# An Antibody Fv Against an N-Acetyltransferase Domain, Worked Round by Round

The target is an N-acetyltransferase domain-containing protein from Bacillota.

Target sequence: MRISHKYITLDEIEIIRDSLDKLHEYHNSKSKYFSGDYPRMTFEERIEDYKKNSKYGEYRIELLIESETDNILGFCIAYSKSVSGKIEVLFVDEKYRRNGFGLKLMNSAVEWFKEKQVDDIELIVVYGNEAVSFYQKLGFYPRSIIMTTKS

Starting VH and VL: VH: EVQLVESGGGVVQPGRSLRLSCAASGFTLSFYIMHWVRQAPGKGPEWVAVIIDDDDETHSADSVKGRFTISRDNSFNTLYLQMNSLGPEDTAVYYCARGSLRRLRPSPDSKFAFWGQGTLVTVSS VL: QSVLTQPPSVSGAPGQRVTISCTGSSSNIGSGGLVHWYQQLPGRAPKLLIFDNNKRPSGVPDRFSGSKSGTSASLAITGLQTEDEAYYYCQSNDKGEPGPVFGGGTKVTVL

Structure prediction before any mutation:
Amino acid sequence: MRISHKYITLDEIEIIRDSLDKLHEYHNSKSKYFSGDYPRMTFEERIEDYKKNSKYGEYRIELLIESETDNILGFCIAYSKSVSGKIEVLFVDEKYRRNGFGLKLMNSAVEWFKEKQVDDIELIVVYGNEAVSFYQKLGFYPRSIIMTTKS
Amino acid sequence: EVQLVESGGGVVQPGRSLRLSCAASGFTLSFYIMHWVRQAPGKGPEWVAVIIDDDDETHSADSVKGRFTISRDNSFNTLYLQMNSLGPEDTAVYYCARGSLRRLRPSPDSKFAFWGQGTLVTVSS
Amino acid sequence: QSVLTQPPSVSGAPGQRVTISCTGSSSNIGSGGLVHWYQQLPGRAPKLLIFDNNKRPSGVPDRFSGSKSGTSASLAITGLQTEDEAYYYCQSNDKGEPGPVFGGGTKVTVL
């Protein structure tokens, strides 16, 4: 499989809507206590938040594309503000998992954070998601757990 | 499983109109640059039209300019080709084909990994 | 008239090598336009066979290869097999066109 790296702006972000729907289905399948609660905000609300935040920091949206088809294999949405960084979304399509694409996207984002002189990078993992071990191998450690009541 | 299914072809007399449809499934059609490509009997393919942006950016081949209009309806995930003033030279199998992901900057990337089965248009007296 | 010129036919025995030329101009292949190749079986839509000059899609055997030089491109089929009997078309962008231009096609006959 041949892959291409493409970078899109917030004005172009509509094209990942279908992939985000798949990500929400995945989160619902992995959540121990809150299956059915994803998405926690609409696509439109998420993009409004990103646009608001883009006034104070910078987003980097990287797509991995199957070169022959332009199918979206995965993407990463990263945010940099001052010395702080956040991975907002890391997604790899189920059909293409276990090909190292998650690691490729993360390494690319980490290199971008280095260019931005970011000291701290954080992300949120759905409780019960096996991805915690993936992030731990990359040097991420849990700091806190947010506890909430069931609705 | 990306699928494209054309319909609306048939036999028509010169000077008449036809509207072709292409139903897309397995992807959101408006996120991709979409094309119509035709193939006359015994000939190679000929690019006909492209829609890059629903509102403002479509292009067509000189041979059909002013007569054919490409459009799409996002609520039905369907691509259209309105063909007016048809002549014998328009006789062909018409394919819809998927191009690259849509971008704000125009890119005529034309690599076609997905084609429909085609619909035959015959213009004869 | 096709903008890209291909021979109308080529033939070879099973196991042999055949080559299909695609001759363009400075306005298309010669201006850095990427070349794509399609295989078309009778009654079927074209199928992407080679993209970006020399890259094979998943599922295309390595006996198919593409190359580009100057204003021309070439598709080679080694180890010719009976299922390779089909029409083959080249494609490129063109500076003077808002869409791609195609070759007229080459019929490959397996003897």

The structures and binding outcomes in this document all come from a structure prediction model; none was measured in a laboratory.

## CDR-H1 and CDR-H3 beside the target's Thr69 to Asn71 loop

Round 1. The starting design is the first template. In CDR-H3, what do the edits VH Arg103 to Lys and VH Phe114 to His do together?

Result: The pair ranks worse, so the template stands. Arg103 only grazes the target's Lys6, Tyr7 and Glu12, whereas Lys103 lies against Glu12. His114 still rests on the target's Thr69, as Phe114 does, and VH Leu104 newly reaches Lys6. These contacts do not explain the loss.

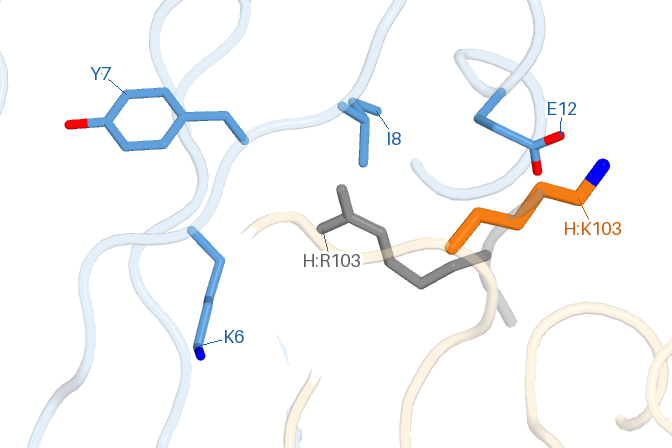
VH Arg103 to Lys near target residues Lys6, Tyr7, Ile8 and Glu12, with the old side chain in gray, the new one in orange and the target in blue. In every panel, a dashed line is a polar contact in that particular model; a bond that most other predictions lack is treated as absent in the text.

Round 2. What follows from VH Tyr32 to Ser in CDR-H1, combined with VH Phe114 to Leu in CDR-H3?

Result: Predicted affinity is much lower, and neither edit is kept. In the template, the Tyr32 side chain hydrogen-bonds to the backbone of the target's Asp70 and lies against that residue, while Phe114 covers Thr69. The model finds no reliable placement for the edited pair, so its new contacts cannot be read. A likely factor is that both edits remove an aromatic ring.

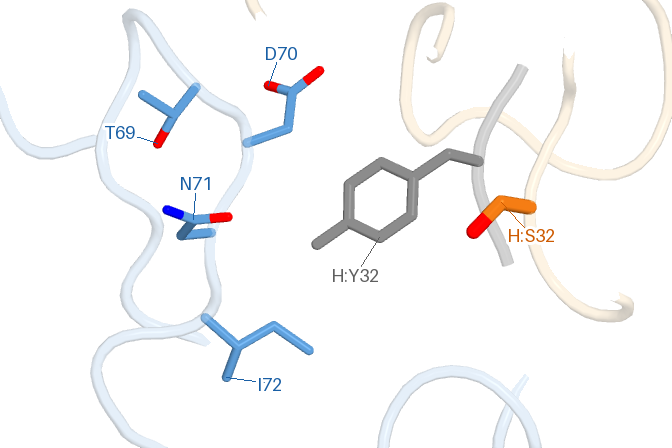
VH Tyr32 to Ser, shown with target residues Thr69, Asp70, Asn71 and Ile72.

Round 3. Can CDR-H3 take VH Arg98 to Lys together with VH Arg105 to His?

Result: The combination is predicted to weaken binding severely, and the template is unchanged. Arg98 hydrogen-bonds through its side chain to the backbone of the target's Thr69 and to Asn71; Arg105 has no lasting contact. The edited complex is not placed with confidence. Lysine keeps the positive charge of arginine but has fewer groups for hydrogen bonding, which may be why it is a poor substitute at position 98.

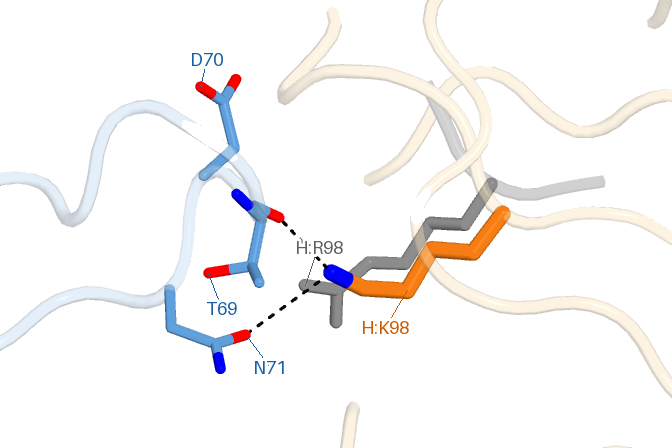
VH Arg98 to Lys, shown with target residues Thr69, Asp70 and Asn71.

Round 4. What is the effect of VH Ser100 to His in CDR-H3 with VL Pro57 to Tyr in CDR-L2?

Result: This pair is computed to be highly unfavorable, and the template carries on as before. Ser100 makes only slight contact with the target's Asp70, and Pro57 sits against Glu68. Both edits bring in larger side chains, but the model settles on no dependable arrangement for them, and the old contacts do not show which edit does the harm.

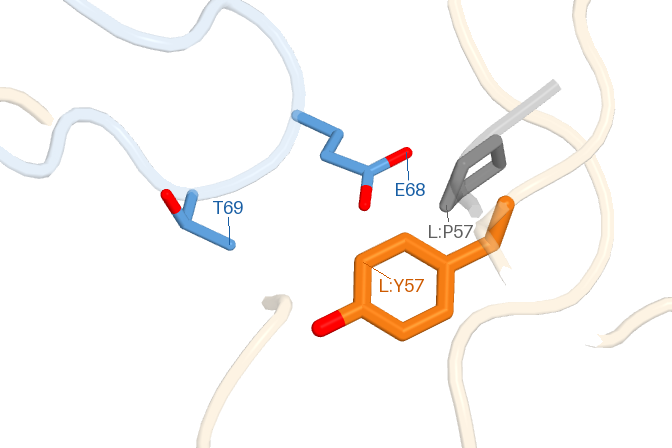
VL Pro57 to Tyr, shown with target residues Glu68 and Thr69.

## The middle of CDR-H3 and its surroundings

Round 5. Now four edits arrive at once: VH Arg103 to Tyr, VH Leu104 to Arg and VH Phe114 to Asn in CDR-H3, and VL Phe51 to Lys in the framework. How does the set fare?

Result: It ranks far worse than the template and is dropped. Leu104 lies on the target's Asp11 and Glu12 and hydrogen-bonds to Glu12 through its own backbone. Phe51 covers Ser67 and Glu68, Phe114 covers Thr69, and Arg103 adds little. The new binding mode is too uncertain to interpret. Losing the aromatic rings at 114 and 51 probably contributes, though the round cannot divide the blame.

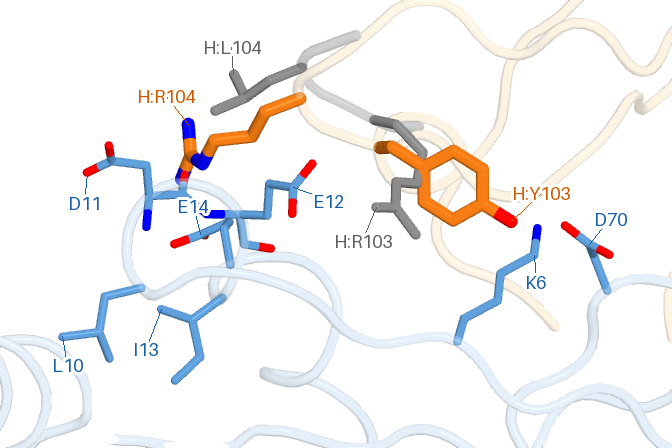
VH Leu104 to Arg and VH Arg103 to Tyr, with the variant laid onto the earlier design's pose, near target residues Lys6, Asp11, Glu12 and Glu14.

Round 6. What if prolines enter CDR-H3 through VH Arg103 to Pro and VH Phe114 to Pro?

Result: Predicted affinity decreases sharply, leaving the template in place. Before the edits, Arg103 has just a light touch on the target's Lys6, Tyr7 and Glu12, and Phe114 rests on Thr69. No trustworthy pose shows what replaces these contacts. The missing aromatic ring at 114 is one plausible cause.

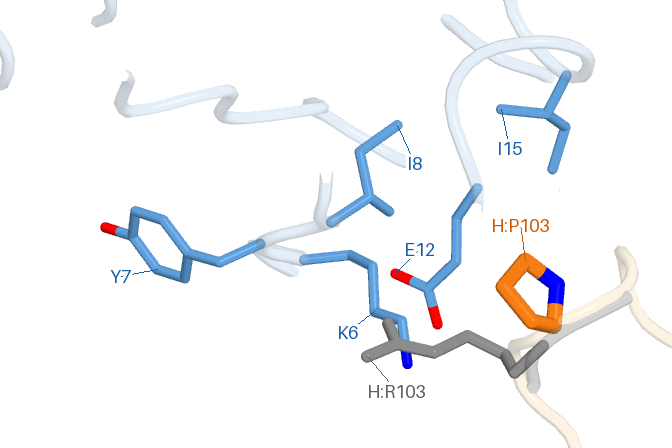
VH Arg103 to Pro, shown with target residues Lys6, Tyr7, Ile8, Glu12 and Ile15.

Round 7. Consider VH Tyr32 to Phe in CDR-H1 with VH Ser100 to Gln, VH Leu101 to Pro and VH Lys111 to Asp in CDR-H3. Is the group an improvement?

Result: No; it is predicted to weaken binding by a wide margin, and the template remains. Tyr32 and Leu101 both engage the target's Asp70, the first by a side-chain hydrogen bond and the second by a backbone one. Leu101 also packs against Ile65 and Ile72. Lys111 hydrogen-bonds to the backbone of Ser67 and lies along Glu68. The edited interface is unresolved. Reversing the charge at 111, close to acidic Glu68, may be part of the problem.

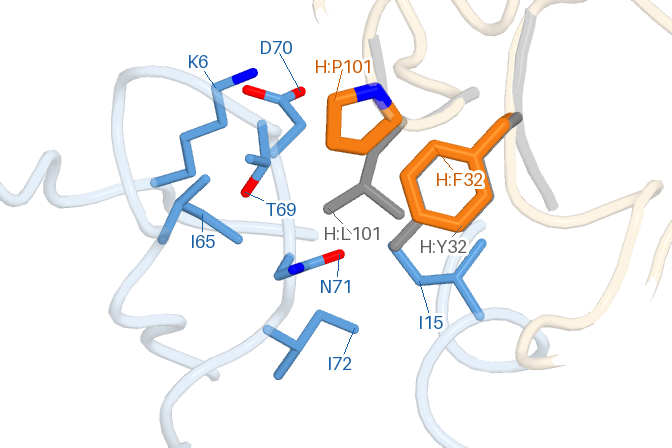
VH Leu101 to Pro and VH Tyr32 to Phe, with the variant laid onto the earlier design's pose, near target residues Ile65, Thr69, Asp70 and Ile72.

## CDR-H1 by the target's Glu14 to Asp18 helix, and CDR-L2 by Glu68

Round 8. What do VH Phe31 to Tyr in CDR-H1 and VH Arg103 to Gly in CDR-H3 achieve as a pair?

Result: The pair ranks better, and both edits join the template. Phe31 packs on the target's Glu14 and Ile15. Tyr31 keeps those contacts, reaches Asp18 as well, and hydrogen-bonds to Asp18 and to the backbone of Glu14. Gly103 replaces faint contacts with a backbone hydrogen bond to Lys6. The hydroxyl that tyrosine adds plausibly helps in this polar setting, but the two edits are not separated.

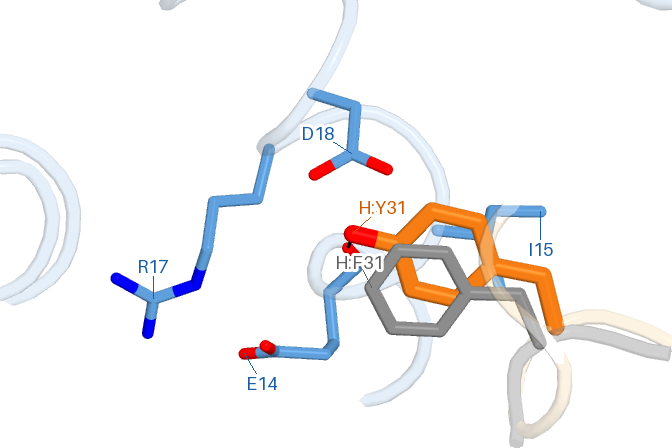
VH Phe31 to Tyr, shown with target residues Glu14, Ile15, Arg17 and Asp18.

Round 9. Starting from the template with Tyr31 and Gly103, what do VH Arg102 to Tyr in CDR-H3 and VL Pro57 to Tyr in CDR-L2 do?

Result: Predicted affinity is lower, so neither edit is adopted. Arg102 brushes the target's Ile15, while Tyr102 brushes Lys6 instead. Tyr57 stays on Glu68, where Pro57 was, and extends to Thr69. Contact at 57 grows, so the contacts offer no explanation for the worse rank.

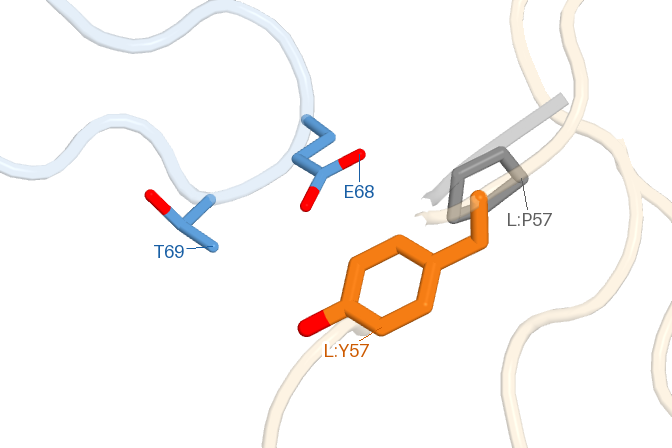
VL Pro57 to Tyr, shown with target residues Glu68 and Thr69.

Round 10. How does the template respond to VH Tyr31 to Ile in CDR-H1 and VH Lys111 to Asp in CDR-H3?

Result: The edits are computed to be unfavorable, and the template keeps Tyr31 and Lys111. Ile31 holds on to the target's Ile15 but loses the hydrogen bonds to Asp18 and the Glu14 backbone. Lys111 gives up its salt bridge with Asp70, its hydrogen bond to the Ser67 backbone and its packing on Glu68; Asp111 merely skims Glu68. Elsewhere, VH Leu101 leaves Ile15, Gly103 loses its bond to Lys6, and VL Phe51 gains Arg2. An acidic side chain facing Glu68 and Asp70 is a likely handicap, though Ile31 could share the cost.

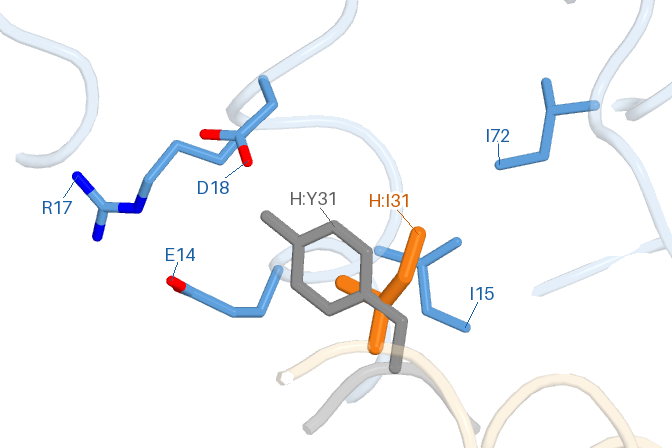
VH Tyr31 to Ile, shown with target residues Glu14, Ile15, Arg17, Asp18 and Ile72.

Round 11. What comes of VH Thr28 to Leu in CDR-H1 with VL Phe51 to Ser in the framework?

Result: The design ranks worse, and the template is retained. Thr28 hydrogen-bonds to the target's Asp18; Leu28 cannot do so through its side chain and packs on Glu14. Phe51 covers Ser67 and Glu68, but Ser51 has only marginal contact with Arg2 and Glu68. The salt bridge from Lys111 to Asp70 and the backbone bonds from Gly103 to Lys6 and VL Ser58 to Glu68 also vanish. New contacts from Leu101, Leu104 and Arg105 evidently do not compensate. Swapping a large aromatic for a small polar residue at 51 may be one reason.

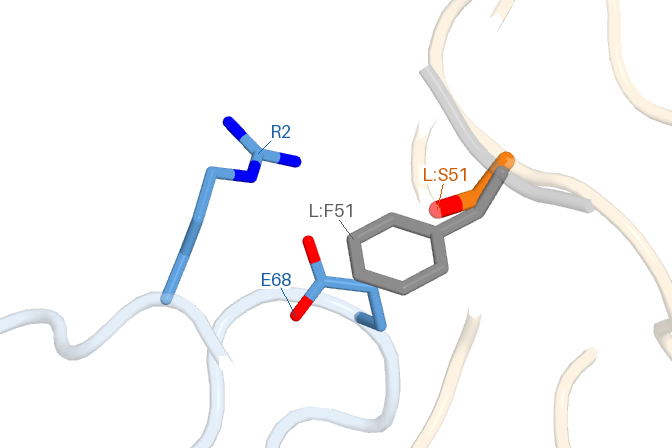
VL Phe51 to Ser, with the old binder laid onto the new pose, near target residues Arg2 and Glu68.

Round 12. Try VH Thr28 to Asn in CDR-H1, VH Leu104 to Asp and VH Ala113 to Tyr in CDR-H3, and VL Ser58 to Tyr in CDR-L2. Where does this set land?

Result: Predicted affinity is essentially unchanged, so the template stays. Asn28 has little of Thr28's hold on the target's Asp18. Leu104 packs on Lys6 and Ile65, while Asp104 forms a salt bridge with Lys6. Tyr113 spreads from Thr69 onto Glu68. Tyr58 keeps the backbone bond to Glu68 but not the additional side-chain one, and Leu101 loses its contacts with Ile15 and Asp70. Gains and losses may roughly cancel, with opposite charges attracting at 104.

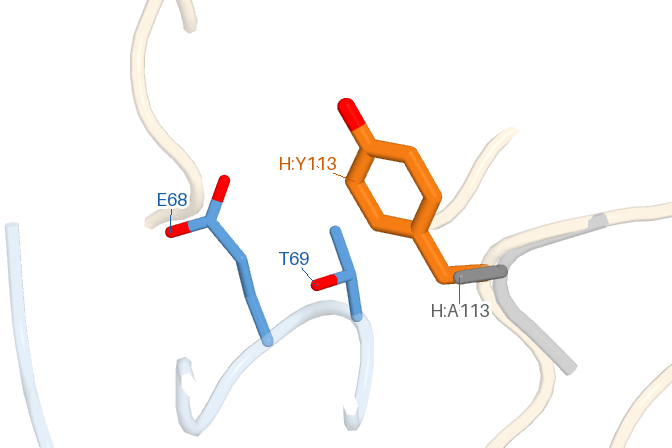
VH Ala113 to Tyr, shown with target residues Glu68 and Thr69.

## CDR-H1 and CDR-H3 around the target's Ile15

Round 13. Within CDR-H3, what do VH Ser100 to Asn and VH Leu101 to Val do?

Result: They are predicted to weaken binding greatly, and the template is untouched. Asn100 packs on the target's Asp70, which Ser100 hardly meets. Val101 keeps Ile65, Asp70 and its backbone hydrogen bond to Asp70; it loses Ile15 and Ile72 but gains Lys6. Arg102 adds a backbone bond to Lys6. Changes this modest do not account for so large a drop.

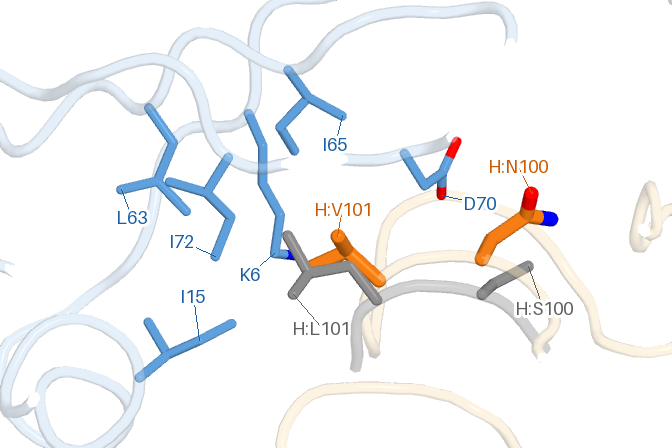
VH Leu101 to Val and VH Ser100 to Asn, near target residues Lys6, Ile15, Ile65, Asp70 and Ile72.

Round 14. In CDR-H1, how do VH Ser30 to Arg and VH Tyr31 to Ile perform side by side?

Result: Predicted affinity increases, and the template now carries Arg30 and Ile31. Ser30 has no steady contact, but Arg30 forms salt bridges with the target's Glu14 and Asp18, despite the like charge of nearby Arg17. Ile31 keeps Ile15 and gives up Tyr31's hydrogen bonds, while Thr28 now packs on Asp18. A positive charge beside two acids is the likeliest source of the gain, though Ile31 comes with it.

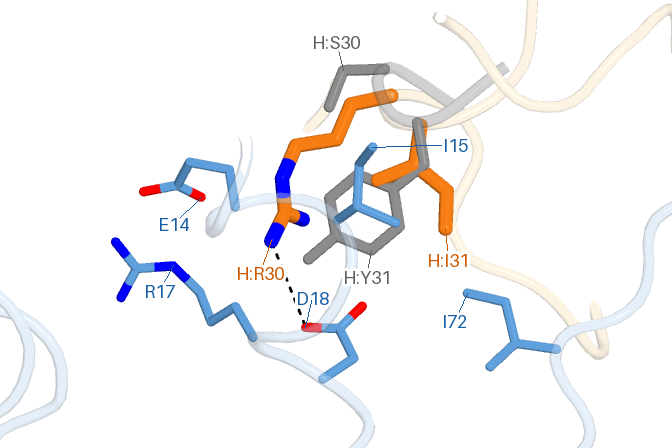
VH Tyr31 to Ile and VH Ser30 to Arg, near target residues Glu14, Ile15, Arg17 and Asp18.

Round 15. What happens with VH Ile31 to Val in CDR-H1, VH Ser100 to Arg and VH Leu101 to Ala in CDR-H3, and VL Pro57 to Ala in CDR-L2?

Result: The set ranks better, and all of its edits enter the template. Val31 still packs on the target's Ile15, Ala57 still sits on Glu68, and Arg100 touches Asp70 as lightly as Ser100 did. Ala101 retains only Ile72 from Leu101's wider contacts and loses the backbone bond to Asp70. Gly103 loses its bond to Lys6, but Pro106 makes a backbone bond there and Arg105 pairs backbone to backbone with Tyr7. Those new bonds may offset the losses; no single edit can claim the gain.

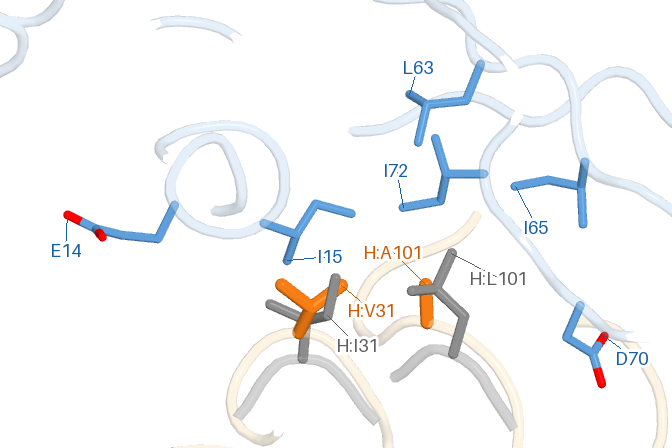
VH Leu101 to Ala and VH Ile31 to Val, near target residues Ile15, Ile65, Asp70 and Ile72.

Round 16. Can the template absorb VH Val31 to Lys in CDR-H1 with VH Arg100 to His, VH Arg102 to Phe and VH Ala113 to Asn in CDR-H3?

Result: This group is computed to be strongly unfavorable, and none of it is kept. Val31 and Arg102 both pack on the target's Ile15, Ala113 packs on Thr69, and Arg100 contributes little. The model does not commit to a pose for the variant. Placing a charged lysine against nonpolar Ile15 is a plausible fault, but the other edits may matter too.

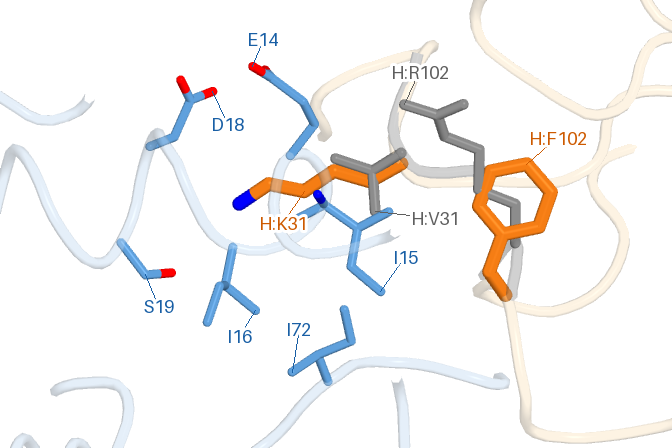
VH Arg102 to Phe and VH Val31 to Lys, with the variant laid onto the earlier design's pose, near target residues Glu14, Ile15, Asp18 and Ile72.

Round 17. In CDR-H3, what do VH Gly99 to Ser and VH Leu104 to Phe bring?

Result: Predicted affinity falls steeply, and the template holds. Ser99 grazes the target's Asp70 much as Gly99 does. Phe104 keeps Lys6 and Ile65 and adds Ile15 and Leu63. In exchange, Arg102 leaves Ile15, and the backbone bonds from Arg105 to Tyr7 and Pro106 to Lys6 disappear. The larger ring may crowd its neighbors, so its added contact comes at their expense.

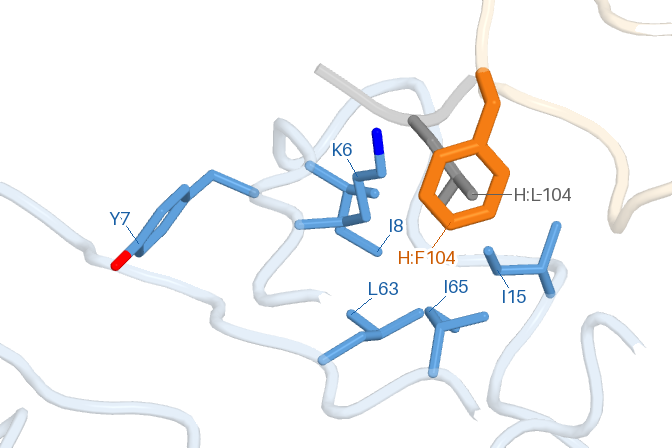
VH Leu104 to Phe, shown with target residues Lys6, Tyr7, Ile15, Leu63 and Ile65.

## The design that stands at the end

The best design is the template from round 15. Relative to the start it carries VH Ser30 to Arg, Phe31 to Val, Ser100 to Arg, Leu101 to Ala and Arg103 to Gly, plus VL Pro57 to Ala. It ranks far better than the start, and its modelled interface is confident.

Final VH and VL: VH: EVQLVESGGGVVQPGRSLRLSCAASGFTLRVYIMHWVRQAPGKGPEWVAVIIDDDDETHSADSVKGRFTISRDNSFNTLYLQMNSLGPEDTAVYYCARGRARGLRPSPDSKFAFWGQGTLVTVSS VL: QSVLTQPPSVSGAPGQRVTISCTGSSSNIGSGGLVHWYQQLPGRAPKLLIFDNNKRASGVPDRFSGSKSGTSASLAITGLQTEDEAYYYCQSNDKGEPGPVFGGGTKVTVL

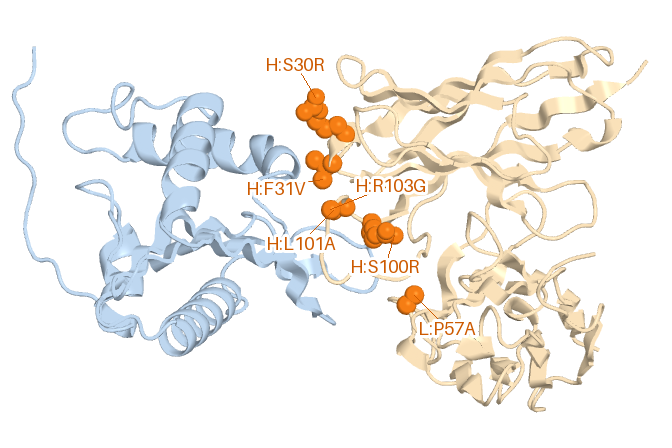
The whole final complex, with the target in pale blue, the binder in pale orange and the side chains that differ from the start as orange spheres.

## What this target wants from a binder

Every round combines edits, so these lessons describe what the predictions favor, not the proven effect of any one residue.

Beside the target's Glu14 and Asp18, the predictions favor a positive charge at VH 30 and a polar residue at VH 28. Position 31, over Ile15, accepts Phe, Tyr, Ile or Val in successful templates; the one charged residue tried there, Lys, appears in a steep loss.

Around Thr69 to Asn71, VH Tyr32 and Arg98 look hard to replace. Ser and Phe at 32, and Lys at 98, all occur in large losses, which suggests a need for tyrosine's ring and hydroxyl together and for arginine's hydrogen bonding. Phe114 also seems worth keeping, since His, Leu, Asn and Pro all accompany losses.

Near Glu68 and Asp70, VH 111 should be positive: Asp fails in both of its rounds. VL 51 favors Phe over Lys or Ser, and VL 57 favors a small residue, with Tyr in two losing rounds and Ala in a winning one.

In the middle of CDR-H3, Gly at 103 and Ala at 101 belong to the best design, although the contacts do not explain why Ala101 should outdo Val. Leu suits position 104 over Lys6 and Ile65; Asp appears in a level round, Arg and Phe in large losses. Above all, avoid judging an edit by its own added contact, because Phe104 gains contact while the bonds around it are lost.